# Tuning an antibody Fv against a plant cystatin

The target is a cystatin domain-containing protein from the flowering plants (Mesangiospermae).

Target sequence: MSRISHSTLLIFLSLLLLLRRSGGALAGGWQPIPDPTDKYVVEIAKFAVEEHNNKTNSQLKFGRVLKGDEQVVSGMNYRLFVEANHEGGLDEYVTVVYDKPWEKLRTLTSFDKVV

Starting heavy (HC) and light (LC) chains, each numbered sequentially: VH: QVQLVQSGAEVKKPGSSVKVSCKASGGSLRYTPVSWVRQAPGQGLEWMGWIFPYFGKTNYAQKFQGRVIITADESSNTAYMELNSLKSEDTAVYYCAKRNDEFYYSSSSDSTDGLDIWGQGTMVTVSS VL: DIVLTQTPLSLPVSLGDQASISCRSSQSVVDSNGNTLLHWYLQKPGQSPKLLIYKVSNRFSGVPDRFSGSGSGTDFTLKISRVEAEDLGVYFCSQIGKELRTTFGAGTKLELK

Backbone model:
Amino acid sequence: MSRISHSTLLIFLSLLLLLRRSGGALAGGWQPIPDPTDKYVVEIAKFAVEEHNNKTNSQLKFGRVLKGDEQVVSGMNYRLFVEANHEGGLDEYVTVVYDKPWEKLRTLTSFDKVV
Amino acid sequence: QVQLVQSGAEVKKPGSSVKVSCKASGGSLRYTPVSWVRQAPGQGLEWMGWIFPYFGKTNYAQKFQGRVIITADESSNTAYMELNSLKSEDTAVYYCAKRNDEFYYSSSSDSTDGLDIWGQGTMVTVSS
Amino acid sequence: DIVLTQTPLSLPVSLGDQASISCRSSQSVVDSNGNTLLHWYLQKPGQSPKLLIYKVSNRFSGVPDRFSGSGSGTDFTLKISRVEAEDLGVYFCSQIGKELRTTFGAGTKLELK
Repeated sequence: MSRISHSTLLIFLSLLLLLRRSGGALAGGWQPIPDPTDKYVVEIAKFAVEEHNNKTNSQLKFGRVLKGDEQVVSGMNYRLFVEANHEGGLDEYVTVVYDKPWEKLRTLTSFDKVV
Repeated sequence: QVQLVQSGAEVKKPGSSVKVSCKASGGSLRYTPVSWVRQAPGQGLEWMGWIFPYFGKTNYAQKFQGRVIITADESSNTAYMELNSLKSEDTAVYYCAKRNDEFYYSSSSDSTDGLDIWGQGTMVTVSS
Repeated sequence: DIVLTQTPLSLPVSLGDQASISCRSSQSVVDSNGNTLLHWYLQKPGQSPKLLIYKVSNRFSGVPDRFSGSGSGTDFTLKISRVEAEDLGVYFCSQIGKELRTTFGAGTKLELK
């Protein structure tokens, strides 16, 4: 540890960040989403709520993303913890969305209330 | 409205490289692909590739695979196209282009799926 | 990659004529959502290309209704009902395929006789 230069560590960290964003070059486990307020993450969460409402004839109102994880596959899997308004109260849901925009694929995999 | 402003004209020798910039204003490049398209004098349009900055993902036309490098710098809202091992046949106007929507896939957008925003073009001349 | 063949390559007209431009694809240009991502661009002299028609038949914002697109399968047509001076230039068909890979036709130059 003391033998690793700051420059070497920064290069390694930069390569890890690039590999996370390279669209499946290193398909792996779930990693925390650095910024759950990123507009793209919020858009995925809104899609999940809307798709759930359509499939179940529900009327949840998207609130915010509390936290989530992302998984590099052939596109991206998102596992999001979402706060949504149900009948005047706020409930928490966990949802999984598969997203591959360069093939115009976005699929709601699961949407469950957190108890 | 997003506007794309490209770097100025360049004159290059065969065997060298060129790097053209494409700076966006009025919106982010982050969430949609940015394409590069070239046009040799008196010729048609030729798609070179794209970058999707949010994912850091690129896709290149087969003709340019191994010679083209497309990158993006999200902090400066700028995309770049670098073409290596230049030949006289690479003399062309190089355009960046993108669709106008903030997100590529949006449930609320009436998307064209076309390139509706174009840069002004950058002339690159390759001569000995 | 998908090849787009445009005919004619040059189309001389008089103002007020009807004009028709063909674009034929080497294979289907339908995406996974059922959209046909076949577009038309107009490039006027000294300008960047501008989107004219998208998804076969939809006019882009500000495009006059004298422009119409049609077609299905692999055969597509752009028509101008009455050519005006501002319509002169080069028309390109374009398709967006798998992995957003894009190709263009060779272009059709609409010019005065």

All structures and effects here are computed, not measured, and come from comparing how predicted interfaces score.

## Around target W102 and K104

The first step, HC D113W with LC N33W, is predicted to diminish binding. Both tryptophans lie against target K104, and LC W33 also reaches target L105. But HC D113 gives up a salt bridge to that lysine, and HC Y104 loses contact with it, a price the added bulk apparently cannot repay.

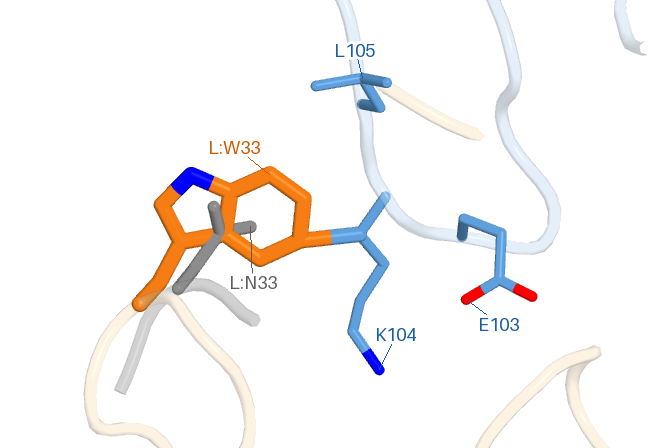
LC N33W beside target E103, K104 and L105, with the old side chain gray, the new one orange and target residues blue. Here and below, any dashes link polar atoms that lie close in one sampled model; a bond that most other predictions lack is treated as absent in the text.

With HC K57G and LC N33W, predicted binding is much weaker. HC K57, in CDR-H2, rests against target W102, and glycine has no side chain to do so. LC W33 only grazes target K104 this time, offering little in return.

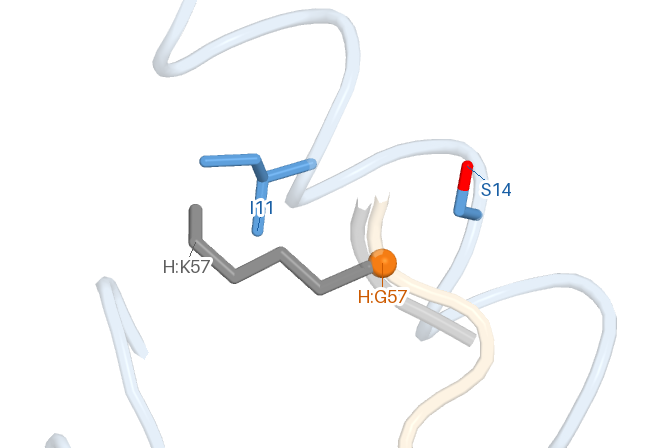
HC K57G, with the old binder overlaid on the new pose and target I11 and S14 drawn.

HC K57G/Y105L is inferior by the score. The leucine, in CDR-H3, keeps the tyrosine's contacts with target K104 and R106 and adds P101. Position 57 again lets go of target W102, which makes the glycine a likely liability, though it is never tested alone.

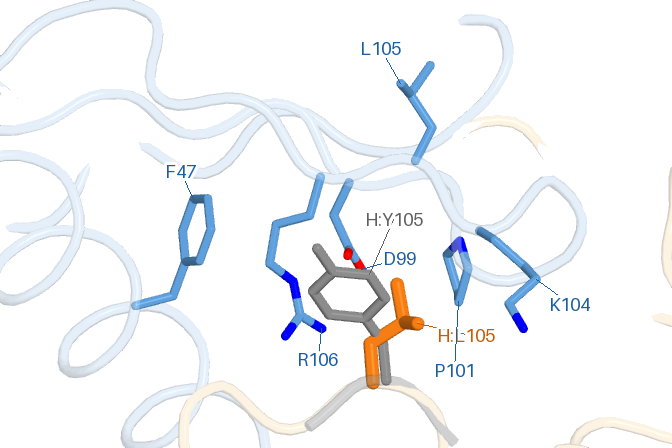
HC Y105L among target P101, K104, L105 and R106.

HC Y54R with LC E99Y is expected to hurt. The arginine trades contact with target Y40 for a salt bridge to E70, while HC Y31 slips off target K39. The new LC tyrosine leans on target E103, where there had been a like-charge pairing. Both exchanges look reasonable, and the contacts do not explain the loss.

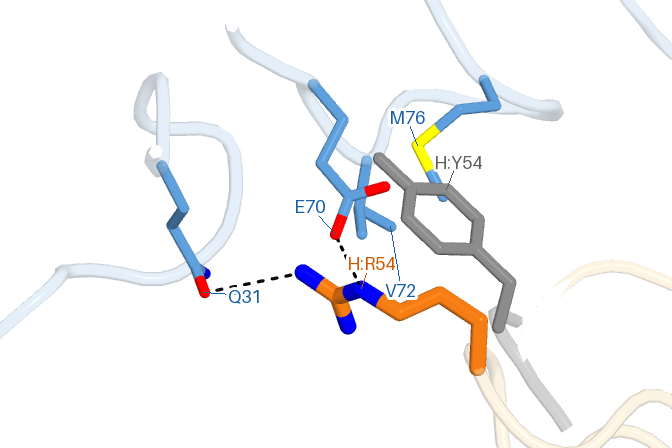
HC Y54R near target E70, V72 and M76, with the old binder overlaid on the new pose.

HC Y105F with LC E99Q is computed to be favorable. The phenylalanine loses a backbone hydrogen bond to target R106 but nestles among P101, K104, L105 and R106, whose nonpolar portions suit a plain ring. The glutamine replaces a like-charge pairing with a hydrogen bond to target E103, and its backbone bonds to that of W102. Although the HC D113 salt bridge disappears, this becomes the parent sequence.

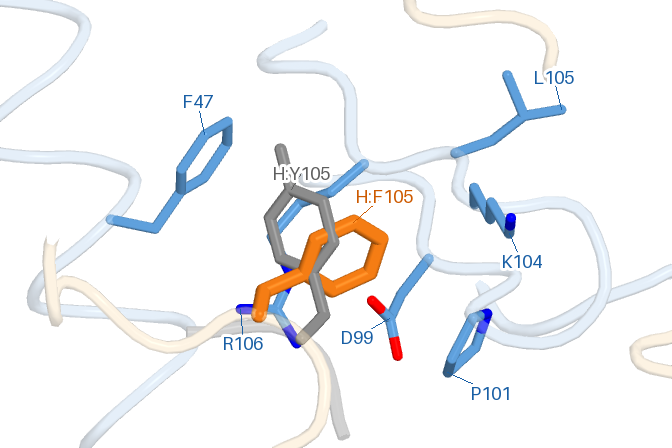
HC Y105F among target P101, K104, L105 and R106.

HC N100S with LC Q99E leaves predicted binding about the same, so the parent sequence stays. Neither residue at HC 100 steadily touches the target. The restored glutamate again sits near target E103 but keeps the backbone bond to W102. This hints that HC F105 mattered more than charge removal in the previous step, though the serine clouds the comparison.

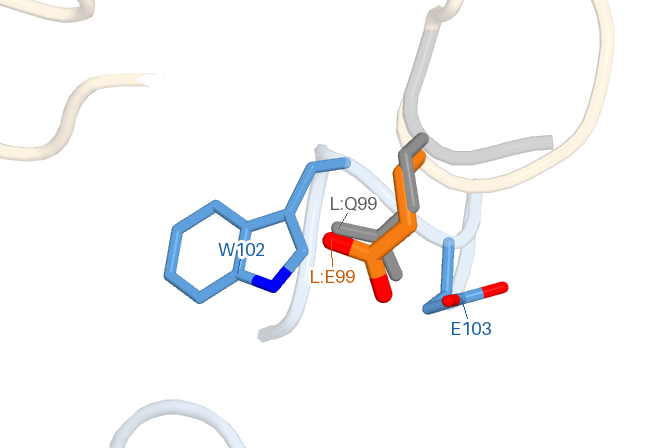
LC Q99E next to target W102 and E103.

## The target helix and E70

HC F103V with LC L100I is roughly neutral by the score and is not kept. The valine holds on to Y40 and E43 in the target's helix but loses K39, which HC E102 now leans against. The isoleucine keeps target W102 and loses K104. In this pose, both positions seem to tolerate a branched hydrophobic side chain.

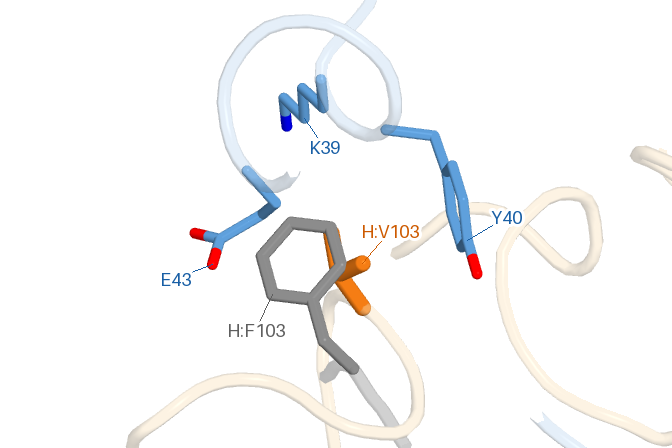
HC F103V facing target K39, Y40 and E43.

HC Y54R/E102M is predicted to boost binding and becomes the parent sequence. The arginine again leaves target Y40 for a salt bridge with E70, now also lying along M76. The methionine gives up a salt bridge to target K39 and covers Y40 instead. The pose shifts, and HC R30 switches its salt bridge from target D38 to E70 while settling against P34.

Since Y54R also appeared in an unfavorable pair, its value seems to depend on its partner. Perhaps the methionine takes over the aromatic surface that the arginine vacates.

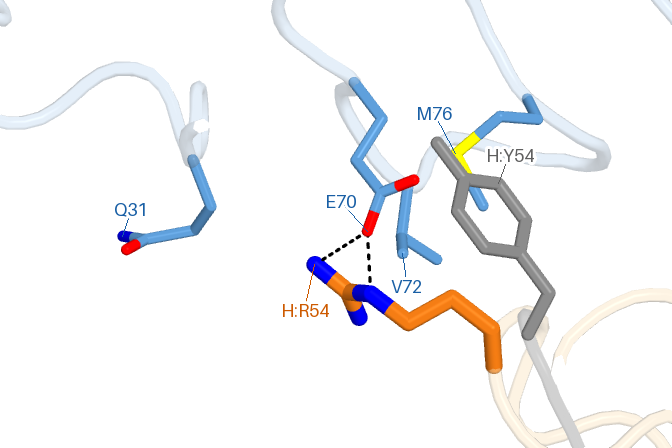
HC Y54R near target E70, V72 and M76, with the old binder overlaid on the new pose.

HC R30L/F103I is far inferior by the score. Leucine cannot pair with target E70, and it loses P34 as well. The isoleucine drops the phenylalanine's contact with target E43 and merely brushes R106. Valine was tolerated at 103, so the lost arginine is the likelier cause, although that test came before the pose shifted.

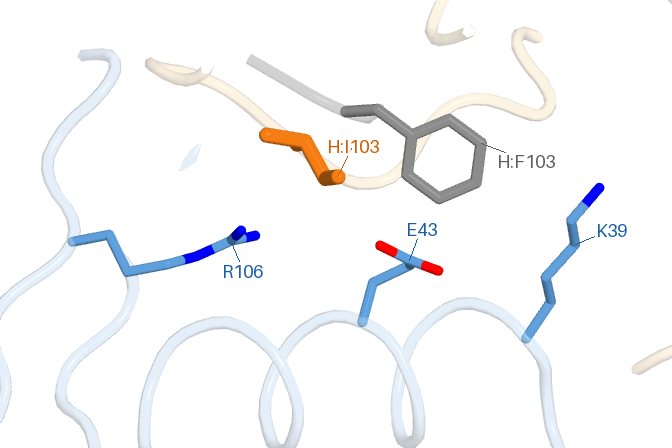
HC F103I with target K39, E43 and R106.

Predicted binding is stronger with HC G56F/Y104D. The phenylalanine gives CDR-H2 a hydrophobic contact with target V72 where glycine had no steady one. The aspartate abandons the tyrosine's contact with target K104 and finds no lasting partner. Its neighbors gain, however: HC F103 meets target Y40 and makes a backbone hydrogen bond to R106, and HC F105 meets P101. Either replacement could be responsible, and both enter the parent sequence.

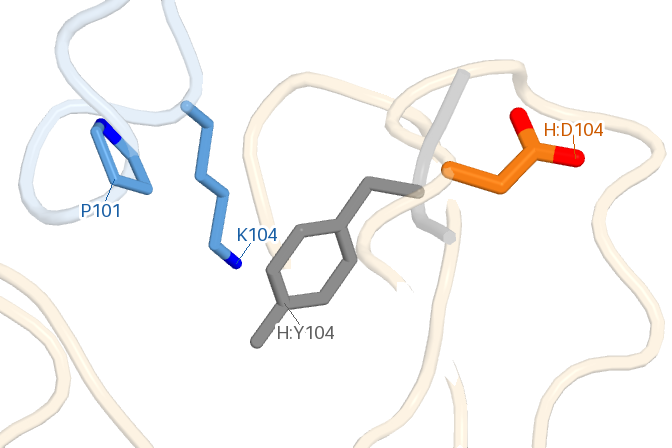
HC Y104D near target P101 and K104.

## CDR-H1 and CDR-H2

HC Y31S/R54F is computed to be strongly unfavorable. In the parent sequence, HC Y31 sits among target D38, Y40, V41, E70 and Y78 and hydrogen-bonds to E70, while HC R54 forms a salt bridge with the same glutamate. Serine is too small to fill that space, and phenylalanine has no charge. The variant cannot be placed reliably, so its actual contacts are uncertain.

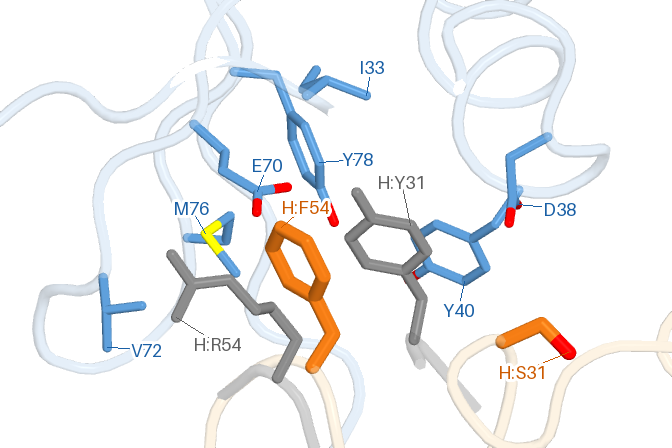
HC Y31S/R54F overlaid on the earlier design's pose, near target D38, Y40, E70, M76 and Y78.

HC Y31W with LC L100F is expected to hurt badly. The tryptophan retains target D38 and Y40 but loses V41, Y78 and E70, hydrogen bond included. Nearby HC R30, T32 and R54 also shed contacts, suggesting that the larger ring fits poorly. LC F100 extends from target W102 to P101 and K104 without rescuing the pair.

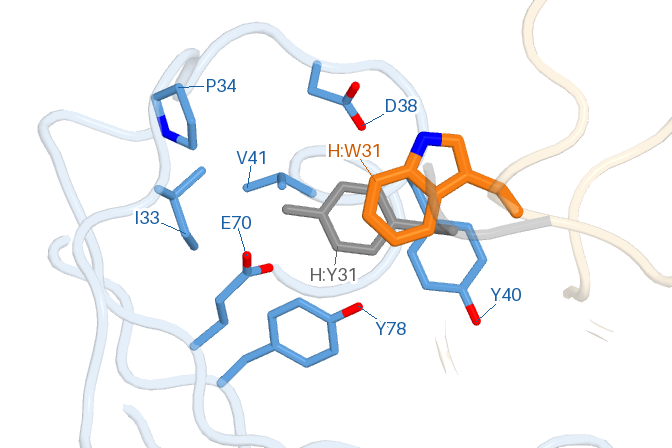
HC Y31W among target D38, Y40, V41, E70 and Y78.

Despite its conservative chemistry, the next pair, HC Y31F/T32S, is predicted to diminish binding sharply. The phenylalanine keeps most of the tyrosine's neighbors but, lacking the hydroxyl, loses target E70. The serine lacks threonine's methyl group and no longer touches target Y40. Either small deletion may be costly.

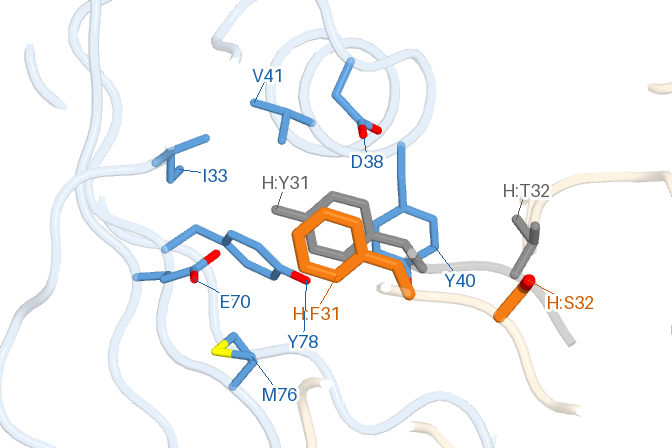
HC Y31F/T32S near target D38, Y40, V41, E70 and Y78.

Under HC T32S/F55W, predicted binding falls a long way. The serine again loses target Y40. The tryptophan keeps target M76, P101 and W102 and exchanges G75 for Y40, but the pose shifts and HC R30 parts from target P34 and E70. T32S is common to both of these large losses, though crowding by the bigger ring could also contribute.

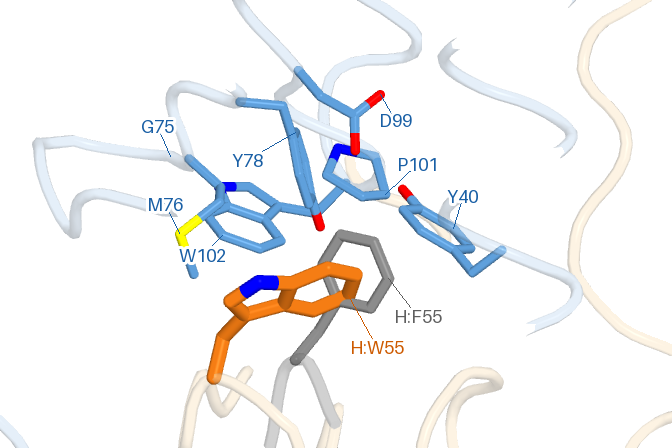
HC F55W among target Y40, G75, M76, P101 and W102.

HC S28D/W50R is computed to be highly unfavorable. HC S28 only skims target D38, and the aspartate, which that acid may repel, makes no steady contact. HC W50 lies against target W102, which the arginine hardly reaches. The pose moves, with HC R54 pairing with target D38 and HC R30 losing E70.

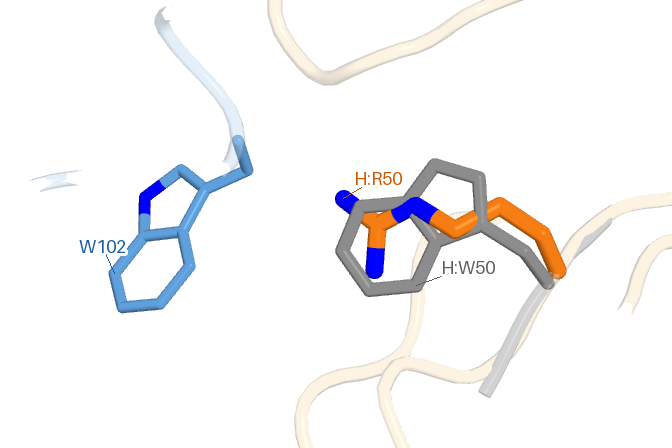
HC W50R beside target W102, with the old binder overlaid on the new pose.

## What the target wants

The best design carries HC Y54R/G56F/E102M/Y104D/Y105F and LC E99Q. It is far superior to the start by the score, and its interface is predicted with confidence.

Final sequences: VH: QVQLVQSGAEVKKPGSSVKVSCKASGGSLRYTPVSWVRQAPGQGLEWMGWIFPRFFKTNYAQKFQGRVIITADESSNTAYMELNSLKSEDTAVYYCAKRNDMFDFSSSSDSTDGLDIWGQGTMVTVSS VL: DIVLTQTPLSLPVSLGDQASISCRSSQSVVDSNGNTLLHWYLQKPGQSPKLLIYKVSNRFSGVPDRFSGSGSGTDFTLKISRVEAEDLGVYFCSQIGKQLRTTFGAGTKLELK

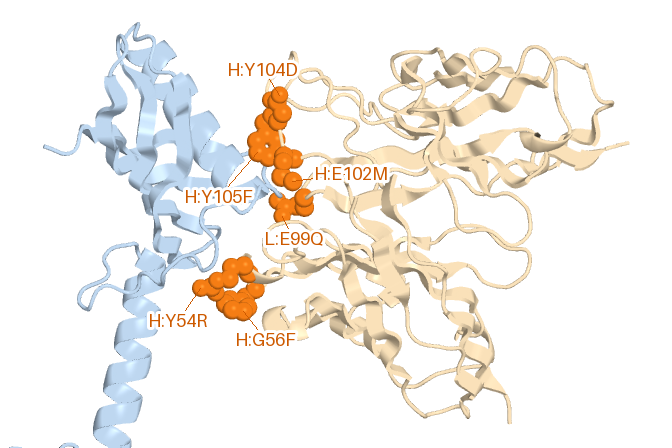
The final complex, with the target pale blue, the binder pale orange and the side chains that differ from the start as orange spheres.

The predictions favor surrounding target E70 with positive charge and a hydrogen-bond donor: arginines at HC 30 and 54, and tyrosine at HC 31. Target Y40 is best covered by HC Y31, T32, M102 and F103.

On the target's P101–W102 loop, they favor the aromatic rings of HC W50, F52 and F55, supported by HC K57 and LC L100. Phenylalanines at HC 56 and 105 extend the nonpolar contact to target V72 and L105, while acidic LC D31 pairs with target K104. LC 99 contributes through its backbone, with either glutamine or glutamate.

The modelled results argue against glycine at HC 57, serine at HC 32, replacing HC R30, Y31 or W50, and tryptophan at HC 55, HC 113 or LC 33. Because all of these were tested in pairs, each warning is an inference.